Designing a minibinder against a Bacteroidales lipocalin-like protein

The target is a lipocalin-like domain-containing protein from Bacteroidales, and the sequence used may be a single domain of it. The site consists mostly of strands and loops, with hydrophobic side chains lying among polar ones.

Target sequence: MKKIPTTGALLLLLWSCGGMSRQAKEIAGDYYNVQLSSELPVLELKKDGTSVVRNIAPDVLVMEVDGTWEIQGDSLIIVNDLNRKRLKGDTAIAGDIAPRIARKISSHDAHSITLSKDNIDYMYIRHHKESEK

Starting binder, 78 residues: QKKKKIYLAFFLFHQLYQQMSGPREFKEAFRKILEQLEKLAEDIKTIDEEEFEKKMEKIMKELDELKEKYEKKEKEKQ

In silico complex, binder last:
């Protein structure tokens, strides 16, 4: 009776996390644009392999799109599901979101990640969530 | 007021940067625009309104020109 269905659920979580590389586990997290005073991350890389990409103009428009992500070699690959795009605000300024984002991971640590495209680097600030309770 | 214009400029910058799969020739233009935006954002509390508007207008013009160059180059590939 005290058997925790957690053993089954934990195994499912381990299979999901176990299918994710160690590098991907290190990369998973919430990433913020340093130029914004925003409480929303511009990039959520979740441990279940799903993602949210946002473009944010605070108090004007938030665009976000769900997708999936993975690490291929030294590159971050995000595939956006454009049928899951959401807008809040002044939609007149909204442009398209790229259906696929590929970036080389130039560097990362506990506080930031630098993503590169065509030798142009951009650094994002990350927040680590402490262990879940 | 000035914050909203700054945020809009960053929004447009990132929207264009995300979509580019283009050549390296645009990288210096992006870097230059980003530097100008970052400096303007740092100065937002001390800069007067007239100077802010001049710098913001310059940044927005440069973004539009870059977008036009990118779109023109993409059409020439067709």

All structures and outcomes here are computed, with each change judged by how a structure predictor rates the interface, and nothing is measured.

The starting binder meets the target mainly through its first helix, whose Phe11 rests against target Asn55, Ile56, Ala57, Leu61 and Met63. Its second helix reaches target Ile120 and Tyr122. Each round makes replacements in the running best and is compared with it.

Round 1 combines Gln19Met and Leu34Val, giving a poorer predicted binder that the calculation cannot place reliably. Methionine cannot repeat the hydrogen bond from Gln19 to the backbone of target Asp96, and valine has less reach toward target Tyr122 than leucine. Either could matter.

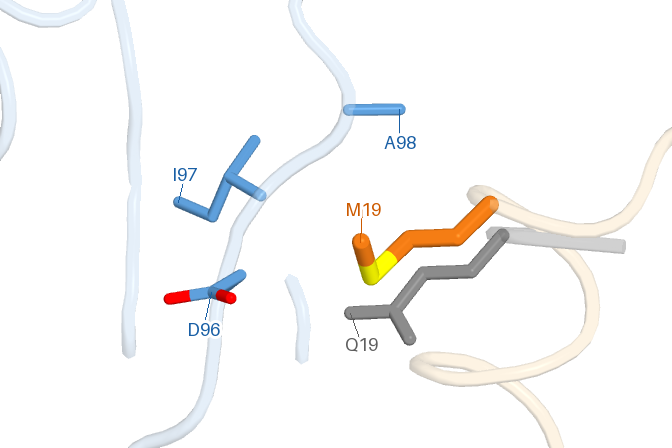
Gln19Met near target Asp96, Ile97 and Ala98, with the old side chain gray, the new one orange and target residues blue. Each close-up shows one of several predicted models, with close polar atoms joined by dashes; some don't hold up in repeat predictions, and the text doesn't count them.

In round 2, Lys27Met leaves predicted affinity about the same. This second-helix position trades target Ile120 for Asp118, while binder Arg31 takes up contact with Ile120, perhaps compensating. The starting design stays.

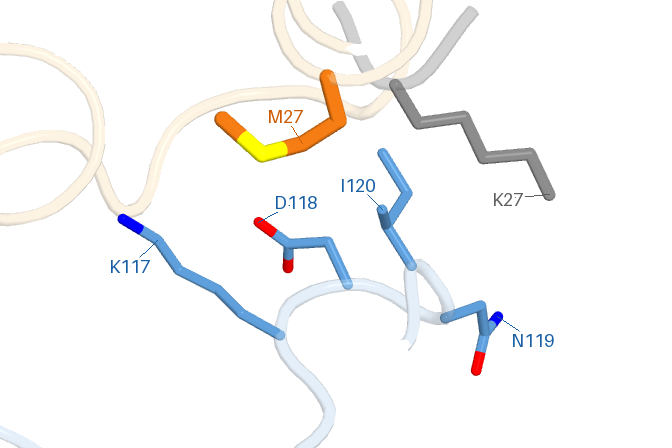
Lys27Met beside target Asp118 and Ile120.

Round 3 pairs Tyr17Phe with Gly22Ala and ranks worse, with no dependable binding geometry. Tyr17 had lain against target Ile120 and hydrogen-bonded to its backbone, while Gly22, in the loop after the first helix, only grazed target Asp118. Lost hydrogen bonding or a stiffer loop might be responsible.

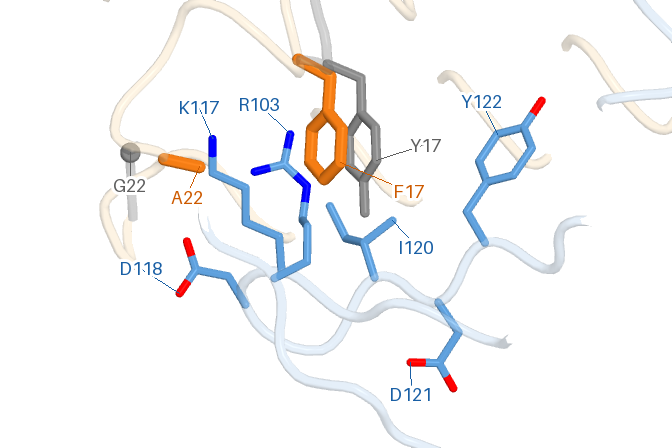
Tyr17Phe and Gly22Ala near target Lys117, Asp118 and Ile120.

Met20Ile, in round 4, outperforms in silico and is carried forward. Both residues make the same backbone hydrogen bond to target Lys117, so the benefit may be indirect, with the branched side chain settling the loop. Elsewhere, binder Gln15 gains a bond to the backbone of target Ile93 and binder Arg31 meets Ile120, although Tyr17 loses its bond there.

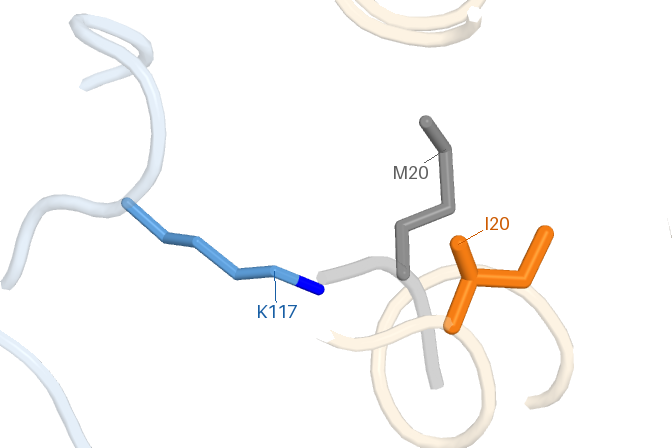
Met20Ile beside target Lys117.

Round 5 brings Tyr17Phe, Gln18Leu, Lys27Arg and Leu34Gln, and ranks about level. Phe17 shifts from target Lys117 toward Arg103, Leu115 and Tyr122, and Leu18 meets target Val53 instead of Ile101. Arg27 reaches target Asn119 and Ile120, while position 34 gives up its contact with Tyr122. Gains and losses may cancel, and none of the four is kept.

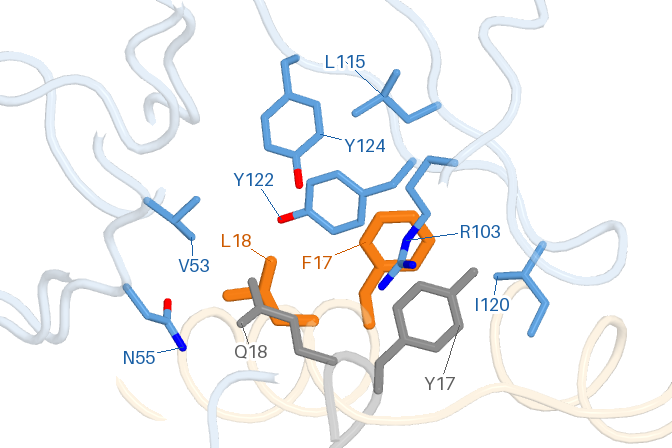
Tyr17Phe and Gln18Leu among target Val53, Arg103, Leu115 and Tyr122.

With Phe10Pro and Phe11Tyr in round 6, predicted affinity is far lower and the binder's placement is uncertain. Proline removes the ring that lay on target Gln35 and tends to break helices. Tyrosine adds a hydroxyl to Phe11's largely hydrophobic surroundings. Both are plausible liabilities.

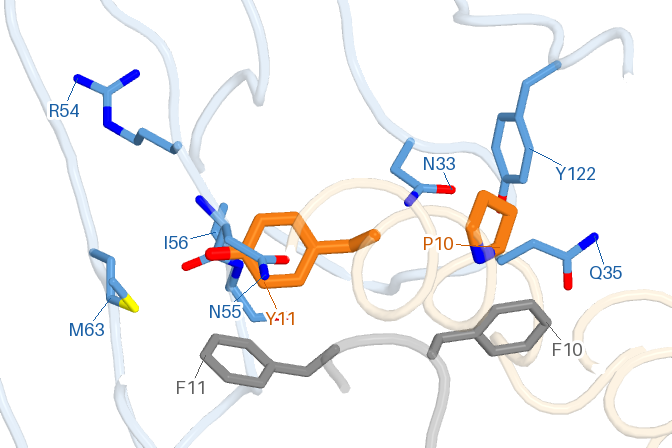
Phe11Tyr and Phe10Pro laid onto the earlier design's pose, near target Gln35, Asn55, Ile56 and Met63.

Round 7, Phe10Ser with Gln15His, is strongly disfavored by the calculation, which finds no convincing arrangement. Serine offers little surface to target Gln35, and histidine may be unable to reproduce Gln15's hydrogen bonds to the backbone of target Ile93 and Gly95.

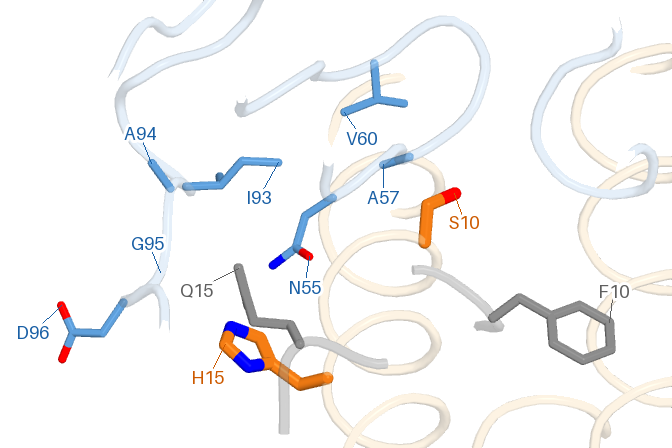
Gln15His and Phe10Ser, with target Asn55, Ile93 and Gly95.

Phe10Tyr and Lys39Glu make a better predicted binder in round 8, and both enter the running best. The ring at position 10 moves from target Gln35 to Leu36, and binder Lys4, Tyr7 and Phe13 pick up target Val60, Ala57 and Tyr122, respectively. Position 39 has no lasting target contact either way. That makes tyrosine the likelier cause, although it is not tested alone.

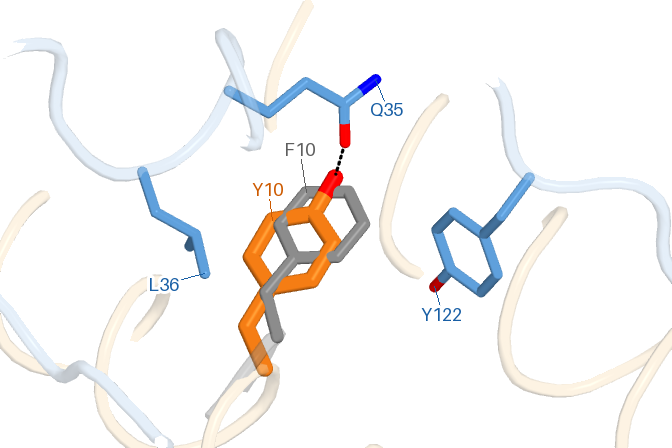
Phe10Tyr near target Gln35, Leu36 and Tyr122.

Round 9 introduces Lys4Gln, Tyr10Arg, Gln15Leu and Glu28Asp, ranks far worse and yields no trustworthy complex. Lys4 had touched target Val60, and Glu28 had only brushed target Asn119. Arginine puts a charge where a ring lay on target Leu36, and leucine cannot make Gln15's hydrogen bond to target Gly95, so these two are the main suspects.

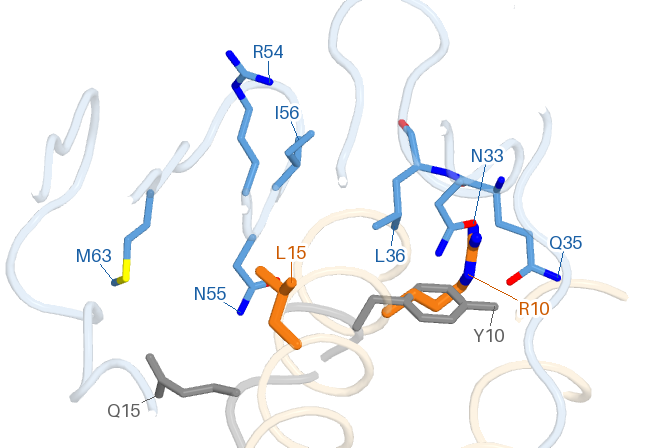
Gln15Leu and Tyr10Arg laid onto the earlier design's pose, near target Gln35, Leu36 and Asn55.

In round 10, Gln18Leu with Glu74Lys underperforms badly in silico, leaving the binding mode unresolved. Gln18 had rested on target Ile101, while Glu74, in the third helix, had no regular contact with the target. Leucine was present in round 5 without a net penalty, and the contacts do not explain this drop.

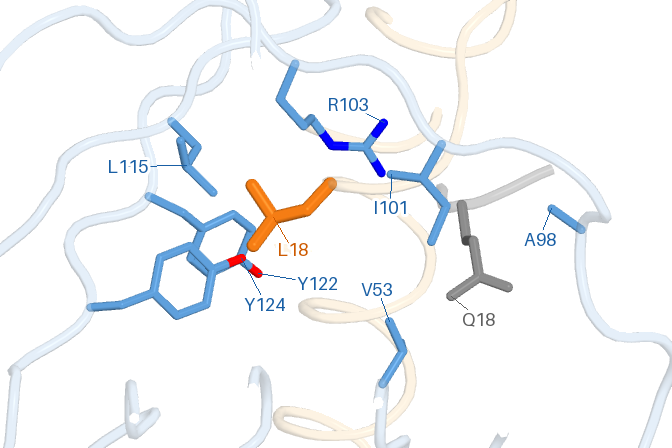
Gln18Leu laid onto the earlier design's pose, near target Val53, Ala98 and Ile101.

Round 11 tries Tyr17Phe with Ser21Asp, and predicted affinity is much lower. Phe17 keeps its contacts with target Lys117, Ile120 and Tyr122 but loses one hydrogen bond to Lys117, and binder Phe11 loses target Met63. Ser21 lay close to target Asp118, so an aspartate here may be repelled.

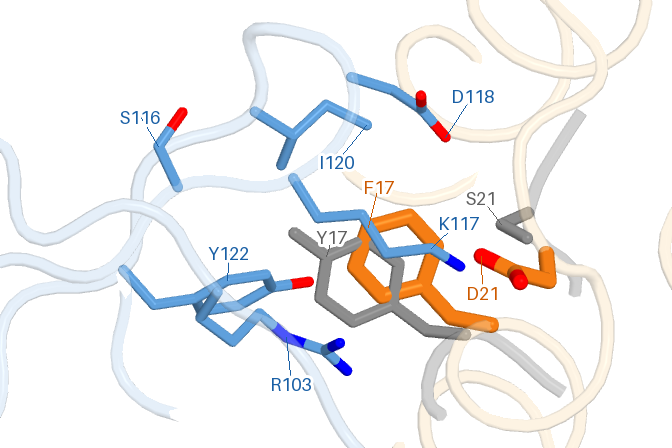
Tyr17Phe and Ser21Asp near target Lys117, Asp118 and Tyr122.

Tyr7Val, alone in round 12, is disfavored by the calculation. In the first helix, tyrosine spanned target Leu36, Ala57 and Pro58, whereas valine reaches only Pro58. A large side chain appears necessary to cover this patch, and contacts gained farther along the helix do not make up for it.

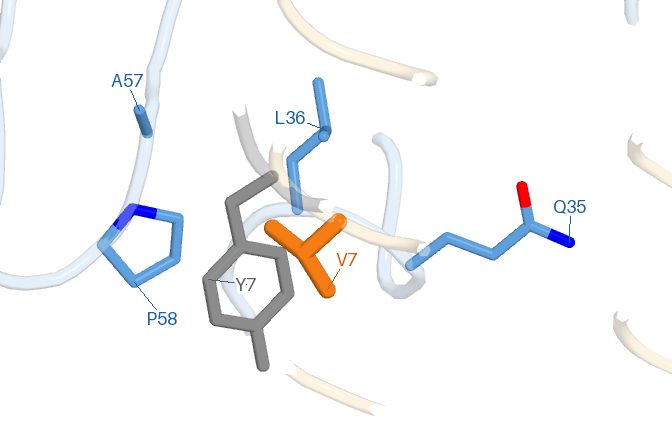
Tyr7Val beside target Leu36, Ala57 and Pro58.

Round 13 joins Tyr17Phe and Gln18Leu and gives a far poorer predicted binder. Phe17 turns from target Lys117 to Arg103. Leu18 leaves target Ile101 for Val53, Asn55 and Ile97, adding a backbone hydrogen bond with Ala98, while binder Tyr10 loses target Leu36. The new contacts look reasonable and do not account for the size of the fall.

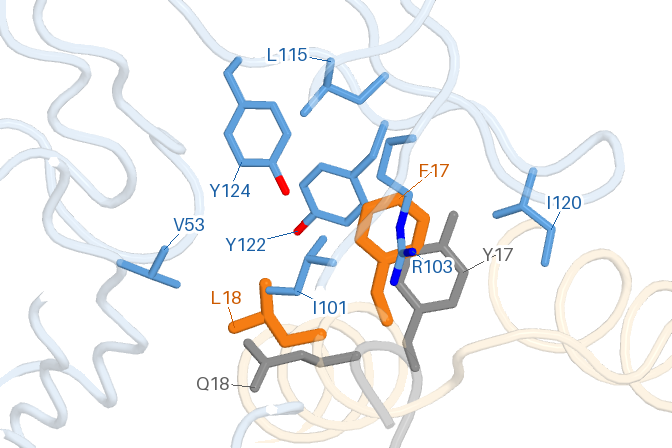
Tyr17Phe and Gln18Leu among target Val53, Ile101, Arg103 and Tyr122.

Gln15Trp and Glu38Arg rank much worse in round 14, and the binder has no well-defined position. Second-helix Glu38 was only at the fringe of target Gln35. Tryptophan replaces a slim amide bonded to the backbone of target Gly95 with a bulky ring system, which may not fit.

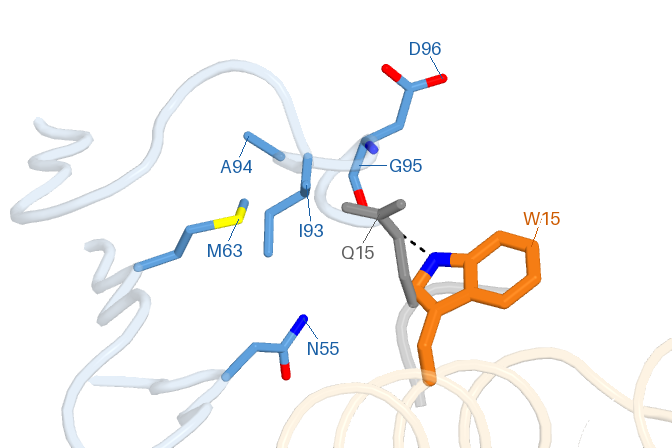
Gln15Trp near target Ile93, Gly95 and Asp96.

Round 15 combines Phe13Leu, Gln18Leu, Gly22Asp and Pro23Phe, and outperforms by a wide margin in silico. All four are carried forward. Where Pro23 made no consistent contact, Phe23 lies against target Lys117, Asp118 and Ile120 and forms a backbone hydrogen bond to Asp118. Leu18 meets target Val53 and Asn55 and pairs its backbone with Ala98. Leu13 largely withdraws from target Tyr122, and Asp22 sits near the like charge of Asp118. Because Leu18 made similar contacts in round 13, the new surface buried by Phe23 is an attractive explanation, but no variant isolates it.

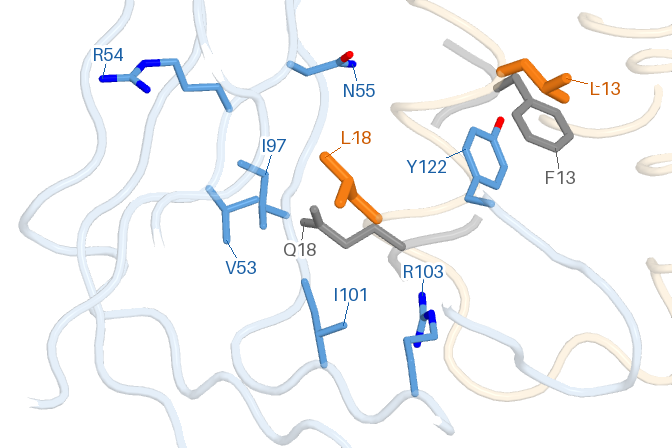
Gln18Leu and Phe13Leu with target Val53, Asn55 and Tyr122.

In round 16, Tyr17Phe with Leu34Arg ranks better and is kept. Tyr17, by now facing target Arg103, had hydrogen-bonded to it and to the backbone of Leu115. Phe17 retains only its own backbone bond to Arg103 but adds nonpolar contact with Leu115. Leu34 had lost touch with the target, whereas the longer Arg34 donates a hydrogen bond to the backbone of target Asp121. Binder Gln15 also switches its bonds to target Asn55 and Asp96. Since Tyr17Phe accompanied no earlier gain, the benefit may come from arginine or from the altered surroundings.

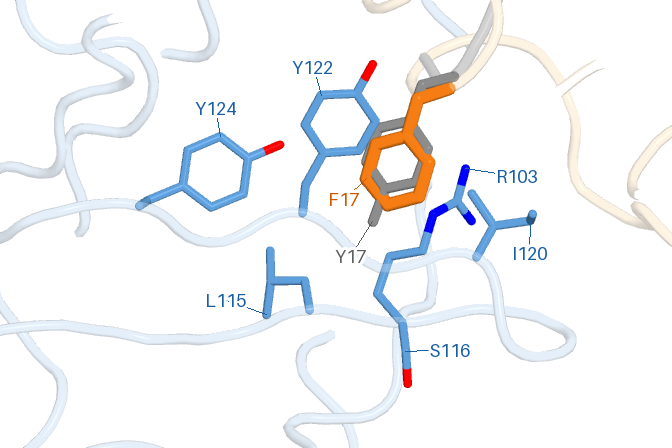
Tyr17Phe among target Arg103, Leu115, Ile120 and Tyr122.

The round 16 design is the best overall, ranking far above the start with a confidently predicted interface. It carries Phe10Tyr, Phe13Leu, Tyr17Phe, Gln18Leu, Met20Ile, Gly22Asp, Pro23Phe, Leu34Arg and Lys39Glu.

Final sequence: QKKKKIYLAYFLLHQLFLQISDFREFKEAFRKIREQLEELAEDIKTIDEEEFEKKMEKIMKELDELKEKYEKKEKEKQ

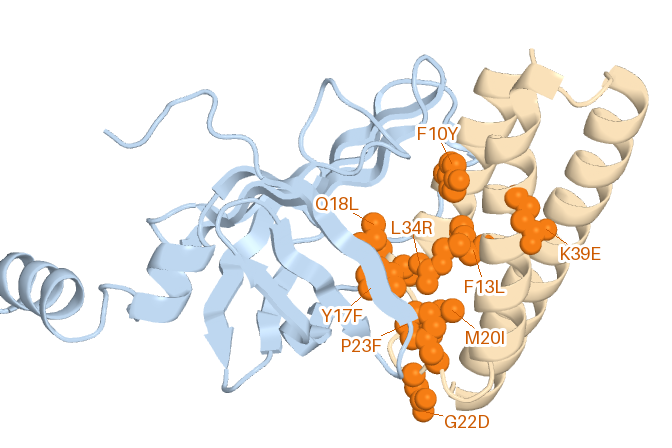
The whole final complex, with the target pale blue, the binder pale orange and side chains that differ from the start as orange spheres.

For this target, the predictions favor a helix lined with aromatic side chains: Tyr7 over target Leu36 and Pro58, a ring at position 10 near Gln35, and Phe11 against Ile56, Leu61 and Met63. Polar binder residues complete this face, with His14 bonding to target Asn55 and Tyr124, and Gln15 and Gln19 to the backbone of the loop around Asp96. Target Ile120 gathers binder Phe17, Phe23 and Phe30, with Arg31 and Arg34 reaching nearby backbone. Isoleucine is preferred to methionine at binder position 20, while Phe17 and Leu18 are favored only in certain combinations.

The predictions argue against shrinking Tyr7. More tentatively, because these changes never come alone, they also argue against a nonaromatic residue at position 10, any of the tested substitutes for Gln15, and aspartate at position 21.